# Designing an antibody Fv against the toxin MazF

This site on the bacterial toxin MazF poses a problem of charge and water. Its loops, strands and helices display arginines, acidic side chains and serines, with little hydrophobic surface among them. Water already satisfies such groups well, so a binder has to compensate for the water it displaces.

The target sequence is: MNRGELWTVSGGIYAQKPRPALIIQDDLFEASESVTLLPLTSHLTDAPLLRITVEPRSLNGLSHVSQIMVDKLTTVRRVNVGSRMGRVDSETMVAVEQSLAVFLGLAS

The starting antibody Fv is: VH: QVQLVQSGAEVKKPGASVKVSCKAFGYTSTDDLAHWVRQAPGQGLEWVGWIDLYDSDTKYAQKFQGRVTMTRDTSISTAYMELSRLRSDDTAVYYCAREQTSTSTSGMDVWGQGTMVTVSS VL: DIQMTQSPSSVSASVGDRVTIACRASQDIYTNLNWYQQRPGKAPQLLIYAASRLASGVPSRFSGSGSGTDFTLTINSLQPEDFATYYCQQYYSQFETFGGGTKLEIK

Computed backbone of the complex, before any changes:
Amino acid sequence: MNRGELWTVSGGIYAQKPRPALIIQDDLFEASESVTLLPLTSHLTDAPLLRITVEPRSLNGLSHVSQIMVDKLTTVRRVNVGSRMGRVDSETMVAVEQSLAVFLGLAS
Amino acid sequence: QVQLVQSGAEVKKPGASVKVSCKAFGYTSTDDLAHWVRQAPGQGLEWVGWIDLYDSDTKYAQKFQGRVTMTRDTSISTAYMELSRLRSDDTAVYYCAREQTSTSTSGMDVWGQGTMVTVSS
Amino acid sequence: DIQMTQSPSSVSASVGDRVTIACRASQDIYTNLNWYQQRPGKAPQLLIYAASRLASGVPSRFSGSGSGTDFTLTINSLQPEDFATYYCQQYYSQFETFGGGTKLEIK
Repeated sequence: MNRGELWTVSGGIYAQKPRPALIIQDDLFEASESVTLLPLTSHLTDAPLLRITVEPRSLNGLSHVSQIMVDKLTTVRRVNVGSRMGRVDSETMVAVEQSLAVFLGLAS
Repeated sequence: QVQLVQSGAEVKKPGASVKVSCKAFGYTSTDDLAHWVRQAPGQGLEWVGWIDLYDSDTKYAQKFQGRVTMTRDTSISTAYMELSRLRSDDTAVYYCAREQTSTSTSGMDVWGQGTMVTVSS
Repeated sequence: DIQMTQSPSSVSASVGDRVTIACRASQDIYTNLNWYQQRPGKAPQLLIYAASRLASGVPSRFSGSGSGTDFTLTINSLQPEDFATYYCQQYYSQFETFGGGTKLEIK
């Protein structure tokens, strides 16, 4: 489980049906019992600072257009992380990191 | 600008294995998907599978499960496909193709020249 | 596996004609469909991705449309280089599949 990968997540803040989530914690913390991630939604909203649109492709394993919810940074138990779907491309990761830095007040 | 060059044609007997190589030249990313697609003579395209060049994750079409192995050597920018227990209906041109991660394009946008594999007794 | 059915299997046309090629999926694949062109003796080339988006360097006489199960590739004002075989390909499931192809021939 590495930074930039998409995994299914269930329980906790999610409904019983698994949902895609982006692993955002650094790989130095891969042994942690908790996983910090950004959930994805297929309910598209025009909020460019808080929503990063990802088109489905073989690389990411998404079935339809989704948005990474930058303002929903969440930590879940590792047991609630299901299976690996894929990973996001480099340009998407840069956009997520920039938006996350703005959202968390780290881009001054 | 990216070019994929595949290994040369091969003739094999039933029951043997073949390993086809695909080397990338020019501007490339080591984190692309490398797809393999085959085409029997006079027939259409058939997806064999892909390997993620970043972490070696693979997806194989169900008909090839247990007979195909895809690997890569990032130090020489080369992807490999090995097909075992060959039979006559495996006779085809085998293409490698890249799905590049540097673009938002969702398809196989760079293709090798193809490698003819002939299986005959 | 998701089966992709192309029609017609072949079509004859003249330079300057407008041609439409159909692709049908066995289940809803949303817009997760690519089109490829293969000229005789050559490797395939990506033409359309995400059902309707032109790949880099593809002329605007090519267009794709559709969603769900029914997809269309349209070629306006055929040129000599467009006589080729066209394949649709789904990437909705982890087991990608091609259609059977449509051969476009000179009348």

All structures and binding effects here are computed rather than measured, and they may be mistaken. Numbering runs sequentially along each chain and follows no antibody scheme. Binder residues are always marked heavy or light, and all others belong to MazF.

At the start, heavy Asp31, heavy Asp52 and heavy Tyr54 gather around the target's Arg87, while heavy Asp55 and heavy Asp57 pair with Arg84. The third heavy-chain binding loop, CDR-H3, meets Arg57, Ser58 and Leu59, and the light chain touches the stretch from Glu55 to His64. Each design is made from the best one so far, called the template, and compared with it.

Design 1. Heavy S106P replaces a CDR-H3 serine that rests against the target's Arg57. The design scores above the starting Fv and becomes the template. The proline only grazes Arg57, but light Gln94 gains contact with Gly61 and hydrogen bonds to the backbones of Ser58 and Met85, while heavy Asp31 loses its salt bridge to Arg87. Proline restricts the backbone, so the benefit may come from loop shape.

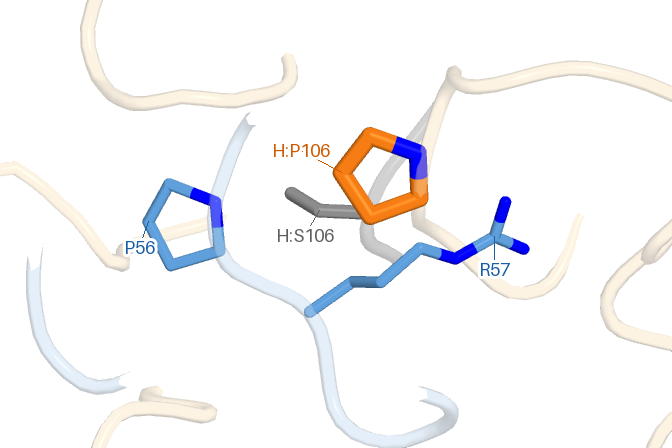
Heavy S106P beside Pro56 and Arg57, with the old side chain gray, the new one orange and target residues blue. Here and below, any dashes link polar atoms that lie close in one sampled model; only those that persist from model to model count as bonds in the text.

Design 2. Heavy E99D shortens a glutamate that lies along Arg57 and forms a salt bridge with it, and heavy Q100P replaces a glutamine whose backbone bonds to the same arginine. Predicted affinity decreases. The aspartate keeps the salt bridge without the packing, the proline lacks the backbone bond, and heavy Thr101 lets go of Leu59 and Ser90. Shorter reach, a constrained loop or both could be responsible.

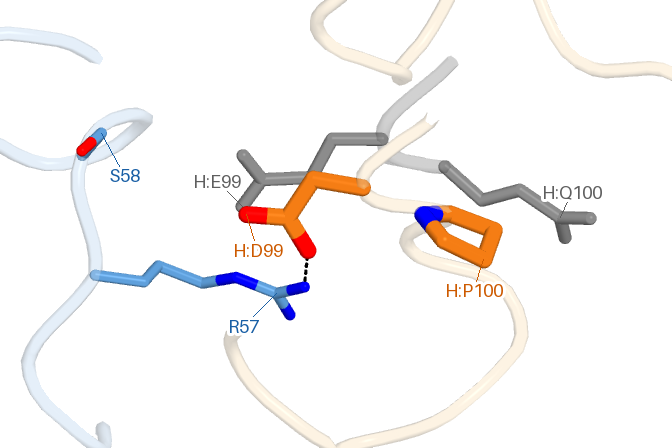
Heavy E99D and Q100P near the target's Arg57 and Ser58.

Design 3. Heavy T101Y puts an aromatic ring in place of a CDR-H3 threonine that touches Leu59 and shares a backbone-to-backbone hydrogen bond with Ser90. This design scores far below the template. No reliable bound arrangement emerges, so there are no new contacts to interpret, though the ring may simply be too large for the space.

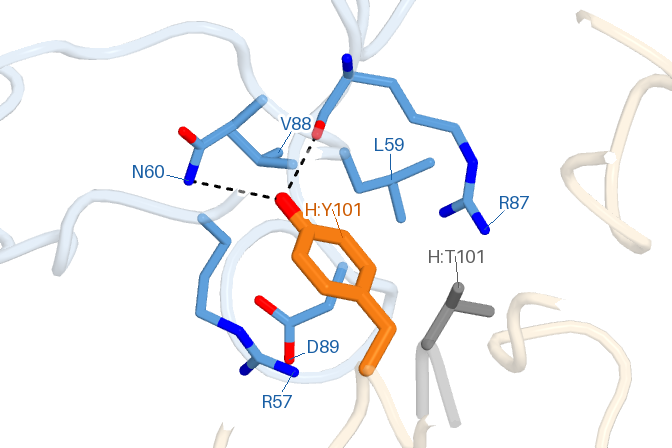
Heavy T101Y among target residues including Leu59, Arg87 and Asp89.

Design 4. Heavy Q100G removes the side chain of the glutamine whose backbone bonds to Arg57, and heavy S104K replaces a serine hydrogen-bonded to Glu91. Predicted affinity increases, and both mutations enter the template. The lysine lies against Asp89 and Glu91 and forms a salt bridge with the latter. The glycine hardly meets Arg57, but heavy Asp31 moves its backbone bond from Arg87 to Arg57 and regains its Arg87 salt bridge. A positive charge plausibly suits this acidic patch, and glycine may let the loop settle, but their contributions cannot be separated.

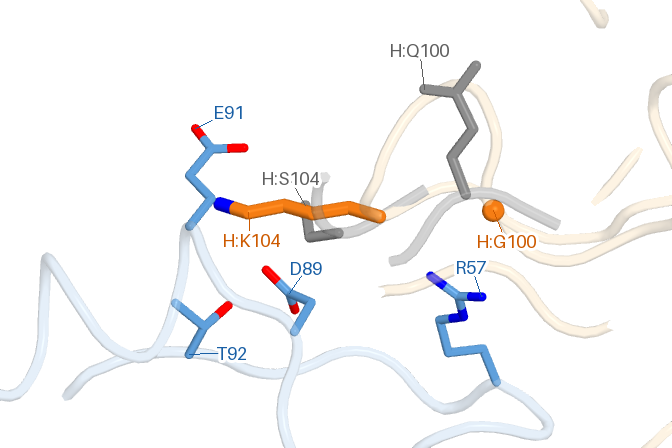
Heavy Q100G and S104K with the target's Arg57, Asp89 and Glu91.

Design 5. Heavy L33M exchanges a CDR-H1 leucine, seated against Ser58 and Leu59, for a longer, more flexible side chain. The result scores below the template. Methionine touches the same residues, while Arg57 gains packing from heavy Glu99 and loses it from light Tyr91. These contacts do not clearly explain the decline.

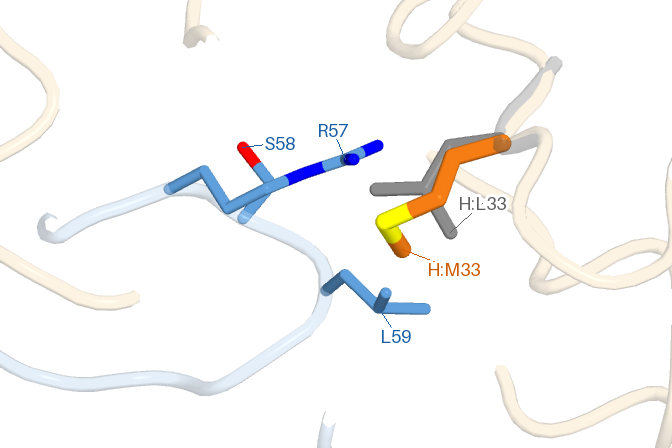
Heavy L33M next to the target's Arg57, Ser58 and Leu59.

Design 6. Heavy D31N and heavy K104V each remove a charge. The CDR-H1 aspartate pairs with Arg87, bonds to Ser90 and Arg57, and sits close to the like-charged Asp89; the lysine pairs with Glu91. Predicted affinity decreases. Asparagine keeps hydrogen bonds to Arg57 and Ser90 and adds one to Glu91, and valine still touches Asp89, but both salt bridges are gone. Their loss probably outweighs any relief from repulsion, though the share of each mutation is unknown.

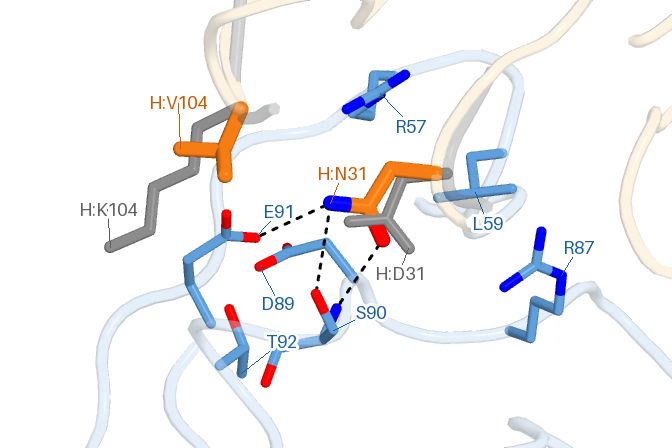
Heavy D31N and K104V with the target's Arg87, Asp89, Ser90 and Glu91.

Design 7. Heavy E99W replaces the glutamate that now holds Arg57 by a salt bridge and a backbone hydrogen bond, and that bonds to both the side chain and backbone of Ser58. Predicted affinity decreases sharply. The Fv can no longer be placed on the target with confidence. Tryptophan is bulky and cannot reproduce a carboxylate's bonds, and either fact could account for this.

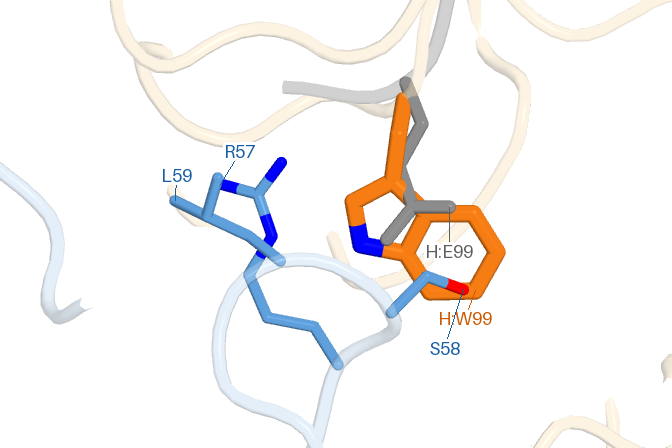
Heavy E99W laid onto the template's pose, beside the target's Arg57, Ser58 and Leu59.

Design 8. Heavy D31I puts a branched hydrocarbon where the aspartate contacts Arg57, Arg87, Asp89 and Ser90. It scores far below the template. Isoleucine makes only a backbone bond to Arg87, and the backbone bonds from heavy Thr30 to Arg87 and from heavy Glu99 to Arg57 disappear. The aspartate seems to organize a polar network that a nonpolar side chain cannot sustain.

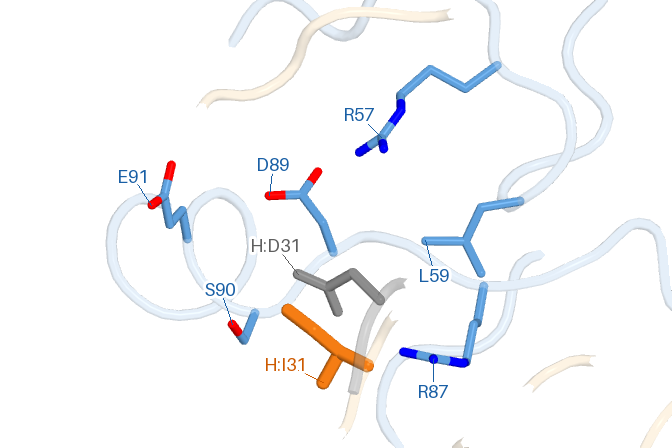
Heavy D31I amid the target's Arg57, Arg87, Asp89 and Ser90.

Design 9. Light Y30F takes the hydroxyl off a CDR-L1 tyrosine lying against His64, and light Y91L replaces a CDR-L3 ring that covers Pro56 and Arg57. Together they bring a large decrease in predicted affinity. Phenylalanine preserves the His64 contact, whereas leucine merely brushes Ser58, and heavy Glu99 loses its salt bridge to Arg57. This points toward light Y91L, whose original ring may help position that target loop, although the pair does not isolate it.

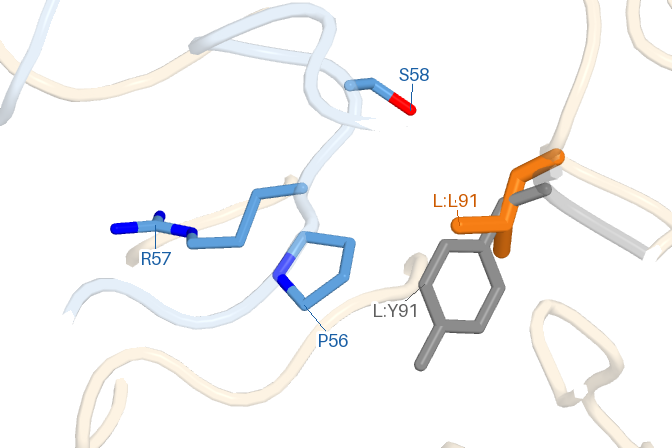
Light Y91L beside the target's Pro56, Arg57 and Ser58.

Design 10. Heavy T105V swaps a hydroxyl for a methyl group on a CDR-H3 threonine that only skims Arg57. The design scores level with the template and is not kept. Valine finds no lasting target contact, and light Tyr91 loses its contact with Pro56 at no evident cost. This side chain probably contributes little to the interface.

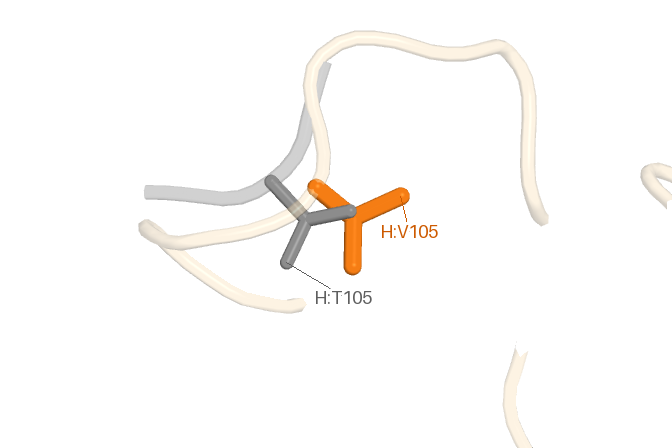
Heavy T105V, with no target residue near enough to be drawn.

Design 11. Heavy D52E adds a methylene group to a CDR-H2 aspartate paired with Arg87. Predicted affinity decreases steeply. Glutamate reaches both Arg84 and Arg87, yet heavy Asp31 and heavy Glu99 lose their backbone bonds to Arg57. The longer side chain may shift how the Fv sits, so that an added salt bridge comes at the expense of the wider fit.

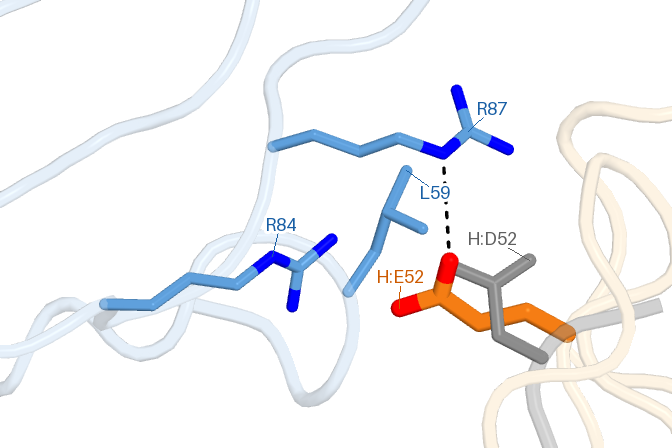
Heavy D52E with the target's Leu59, Arg84 and Arg87.

Design 12. Heavy Y54R replaces a CDR-H2 ring resting on Arg87, and heavy E99N replaces the glutamate bonded to Arg57 and Ser58. The pair scores below the template. The new arginine still touches Arg87 but brings like charges together, and the asparagine scarcely reaches Arg57, which pairs with heavy Asp32 instead. Repulsion and the lost glutamate bonds are both plausible causes.

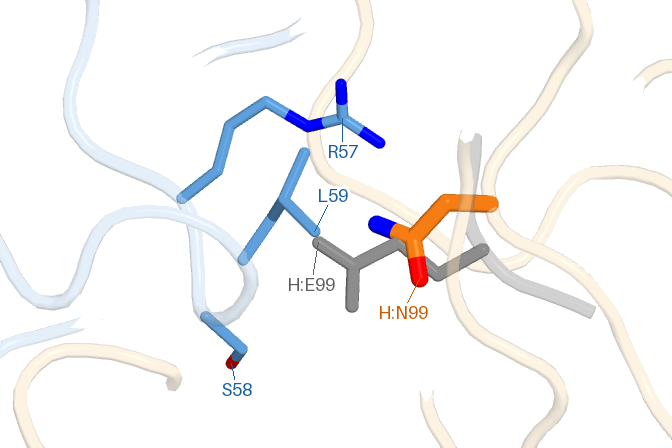
Heavy E99N near the target's Arg57, Ser58 and Leu59.

Design 13. Light E96Q neutralizes a CDR-L3 glutamate that hydrogen-bonds to Ser58. Predicted affinity is essentially unchanged, and the template stands. Glutamine keeps that bond, while heavy Asp31 loses its backbone bond to Arg57. The negative charge appears dispensable here, perhaps because the partner is a neutral serine.

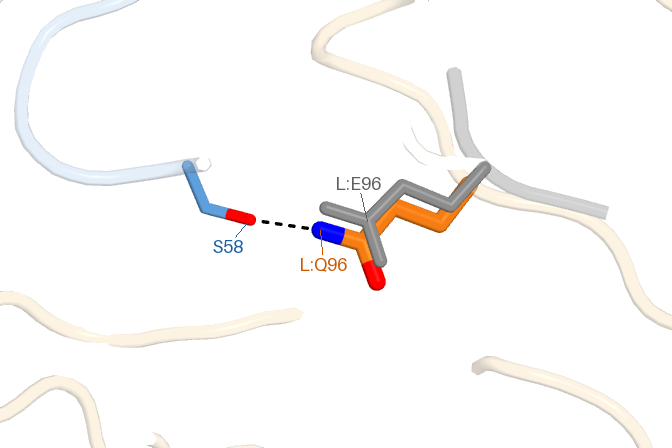
Light E96Q next to the target's Ser58.

Design 14. Heavy Y54F removes the hydroxyl from the tyrosine that lies against Arg87. It scores about even with the template, which retains tyrosine. Phenylalanine makes the same contact, suggesting that the ring does the work, as is common when an aromatic face meets an arginine.

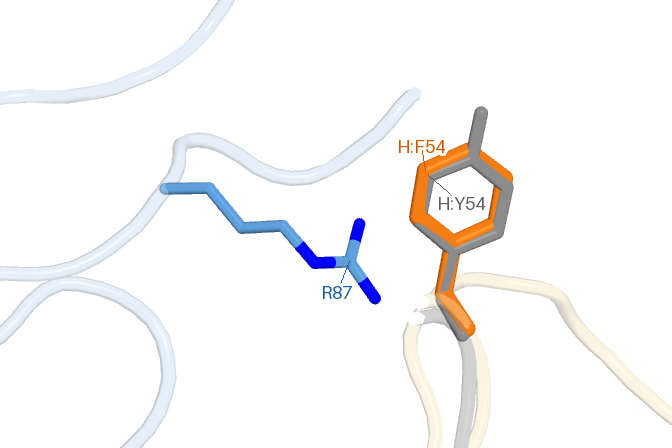
Heavy Y54F beside the target's Arg87.

Design 15. Light Y30G removes the whole side chain that leans on His64. Predicted affinity holds steady, and the mutation is not carried forward. Glycine has no persistent contact with the target, so this packing seems to be worth little. That strengthens the suspicion that light Y91L causes the decline in design 9.

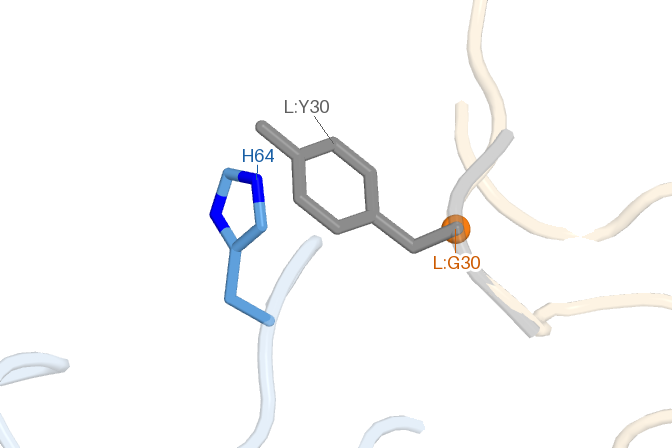
Light Y30G near the target's His64.

Design 16. Heavy E99Q turns the carboxylate that engages Arg57 and Ser58 into an amide of nearly the same size. The design scores far below the template, and its bound position is too uncertain to read. Since the shape is almost preserved, the missing charge is the likeliest cause. The same substitution is harmless in design 13, where the glutamate has no salt bridge to the target to lose.

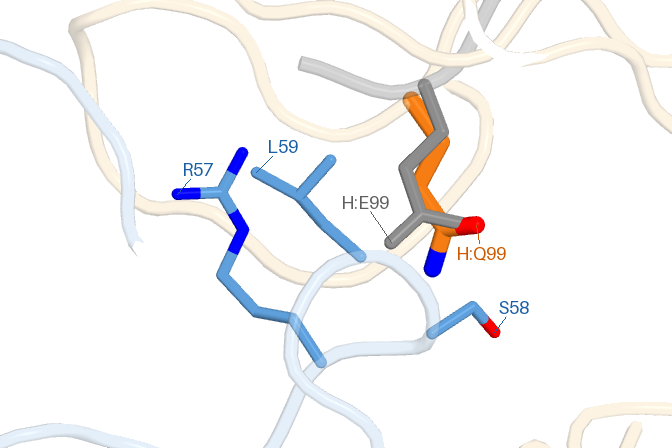
Heavy E99Q with the target's Arg57, Ser58 and Leu59.

Design 17. Heavy D31E lengthens the aspartate that links Arg57, Arg87 and Ser90, keeping its charge. Predicted affinity decreases. Glutamate bonds to Ser90 and, through its backbone, to Arg87, but forms no salt bridge. CDR-H3 gains some contacts with Arg57 and Leu59, while heavy Glu99 loses hydrogen bonds to Arg57 and Ser58. Charge alone appears insufficient without the shorter reach of aspartate.

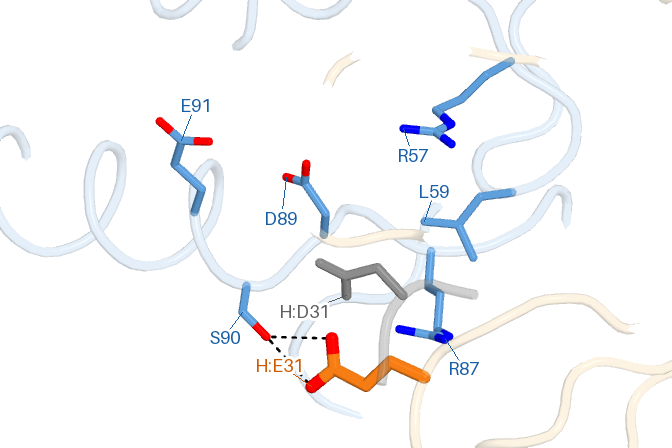
Heavy D31E among the target's Arg57, Arg87, Asp89 and Ser90.

Design 18. Light E96L puts a nonpolar side chain in place of the glutamate hydrogen-bonded to Ser58. This design scores above the template and replaces it. Leucine makes only glancing contact with Ser58 and light Tyr91 leaves Arg57, but light Tyr92 gains a backbone bond to Ser63 and packing against His64. Since glutamine brings no gain, removing the charge is probably not the whole reason. Leucine may cost less to shield from water, or may seat CDR-L3 better.

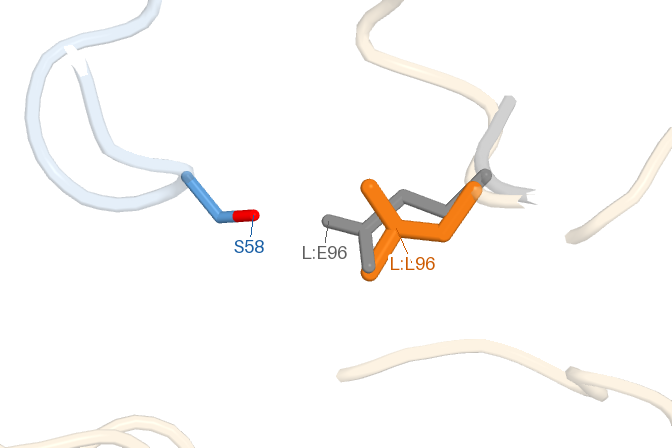
Light E96L beside the target's Ser58.

Design 18 is the best overall, carrying heavy Q100G, heavy S104K, heavy S106P and light E96L. It scores far above the starting Fv, and its interface is predicted with confidence.

Its sequence is: VH: QVQLVQSGAEVKKPGASVKVSCKAFGYTSTDDLAHWVRQAPGQGLEWVGWIDLYDSDTKYAQKFQGRVTMTRDTSISTAYMELSRLRSDDTAVYYCAREGTSTKTPGMDVWGQGTMVTVSS VL: DIQMTQSPSSVSASVGDRVTIACRASQDIYTNLNWYQQRPGKAPQLLIYAASRLASGVPSRFSGSGSGTDFTLTINSLQPEDFATYYCQQYYSQFLTFGGGTKLEIK

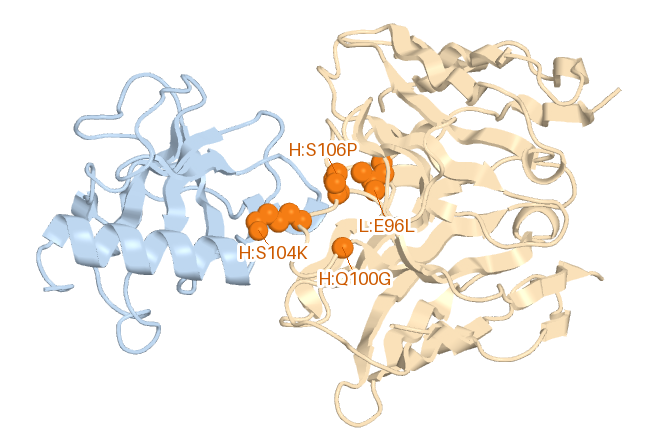
The final complex, with MazF pale blue, the Fv pale orange and side chains that differ from the start as orange spheres.

The predictions favor a binder that meets this target's arginines with acids of the proper length: glutamate at heavy 99 for Arg57, and aspartate at heavy 31 and heavy 52 for Arg87. Heavy Asp55 and heavy Asp57 pair with Arg84, although neither is tested. Around these charges, the favored packing residues are leucine at heavy 33, an aromatic ring at heavy 54 and probably tyrosine at light 91. Light 30 and heavy 105 appear tolerant of change.

The predicted gains come from proline at heavy 106, leucine at light 96, and the combination of glycine at heavy 100 with a lysine at heavy 104 facing Asp89 and Glu91. The changes to avoid are neutralizing or resizing the key acids, placing a bulky ring at heavy 99 or heavy 101, and possibly bringing a positive charge up against Arg87.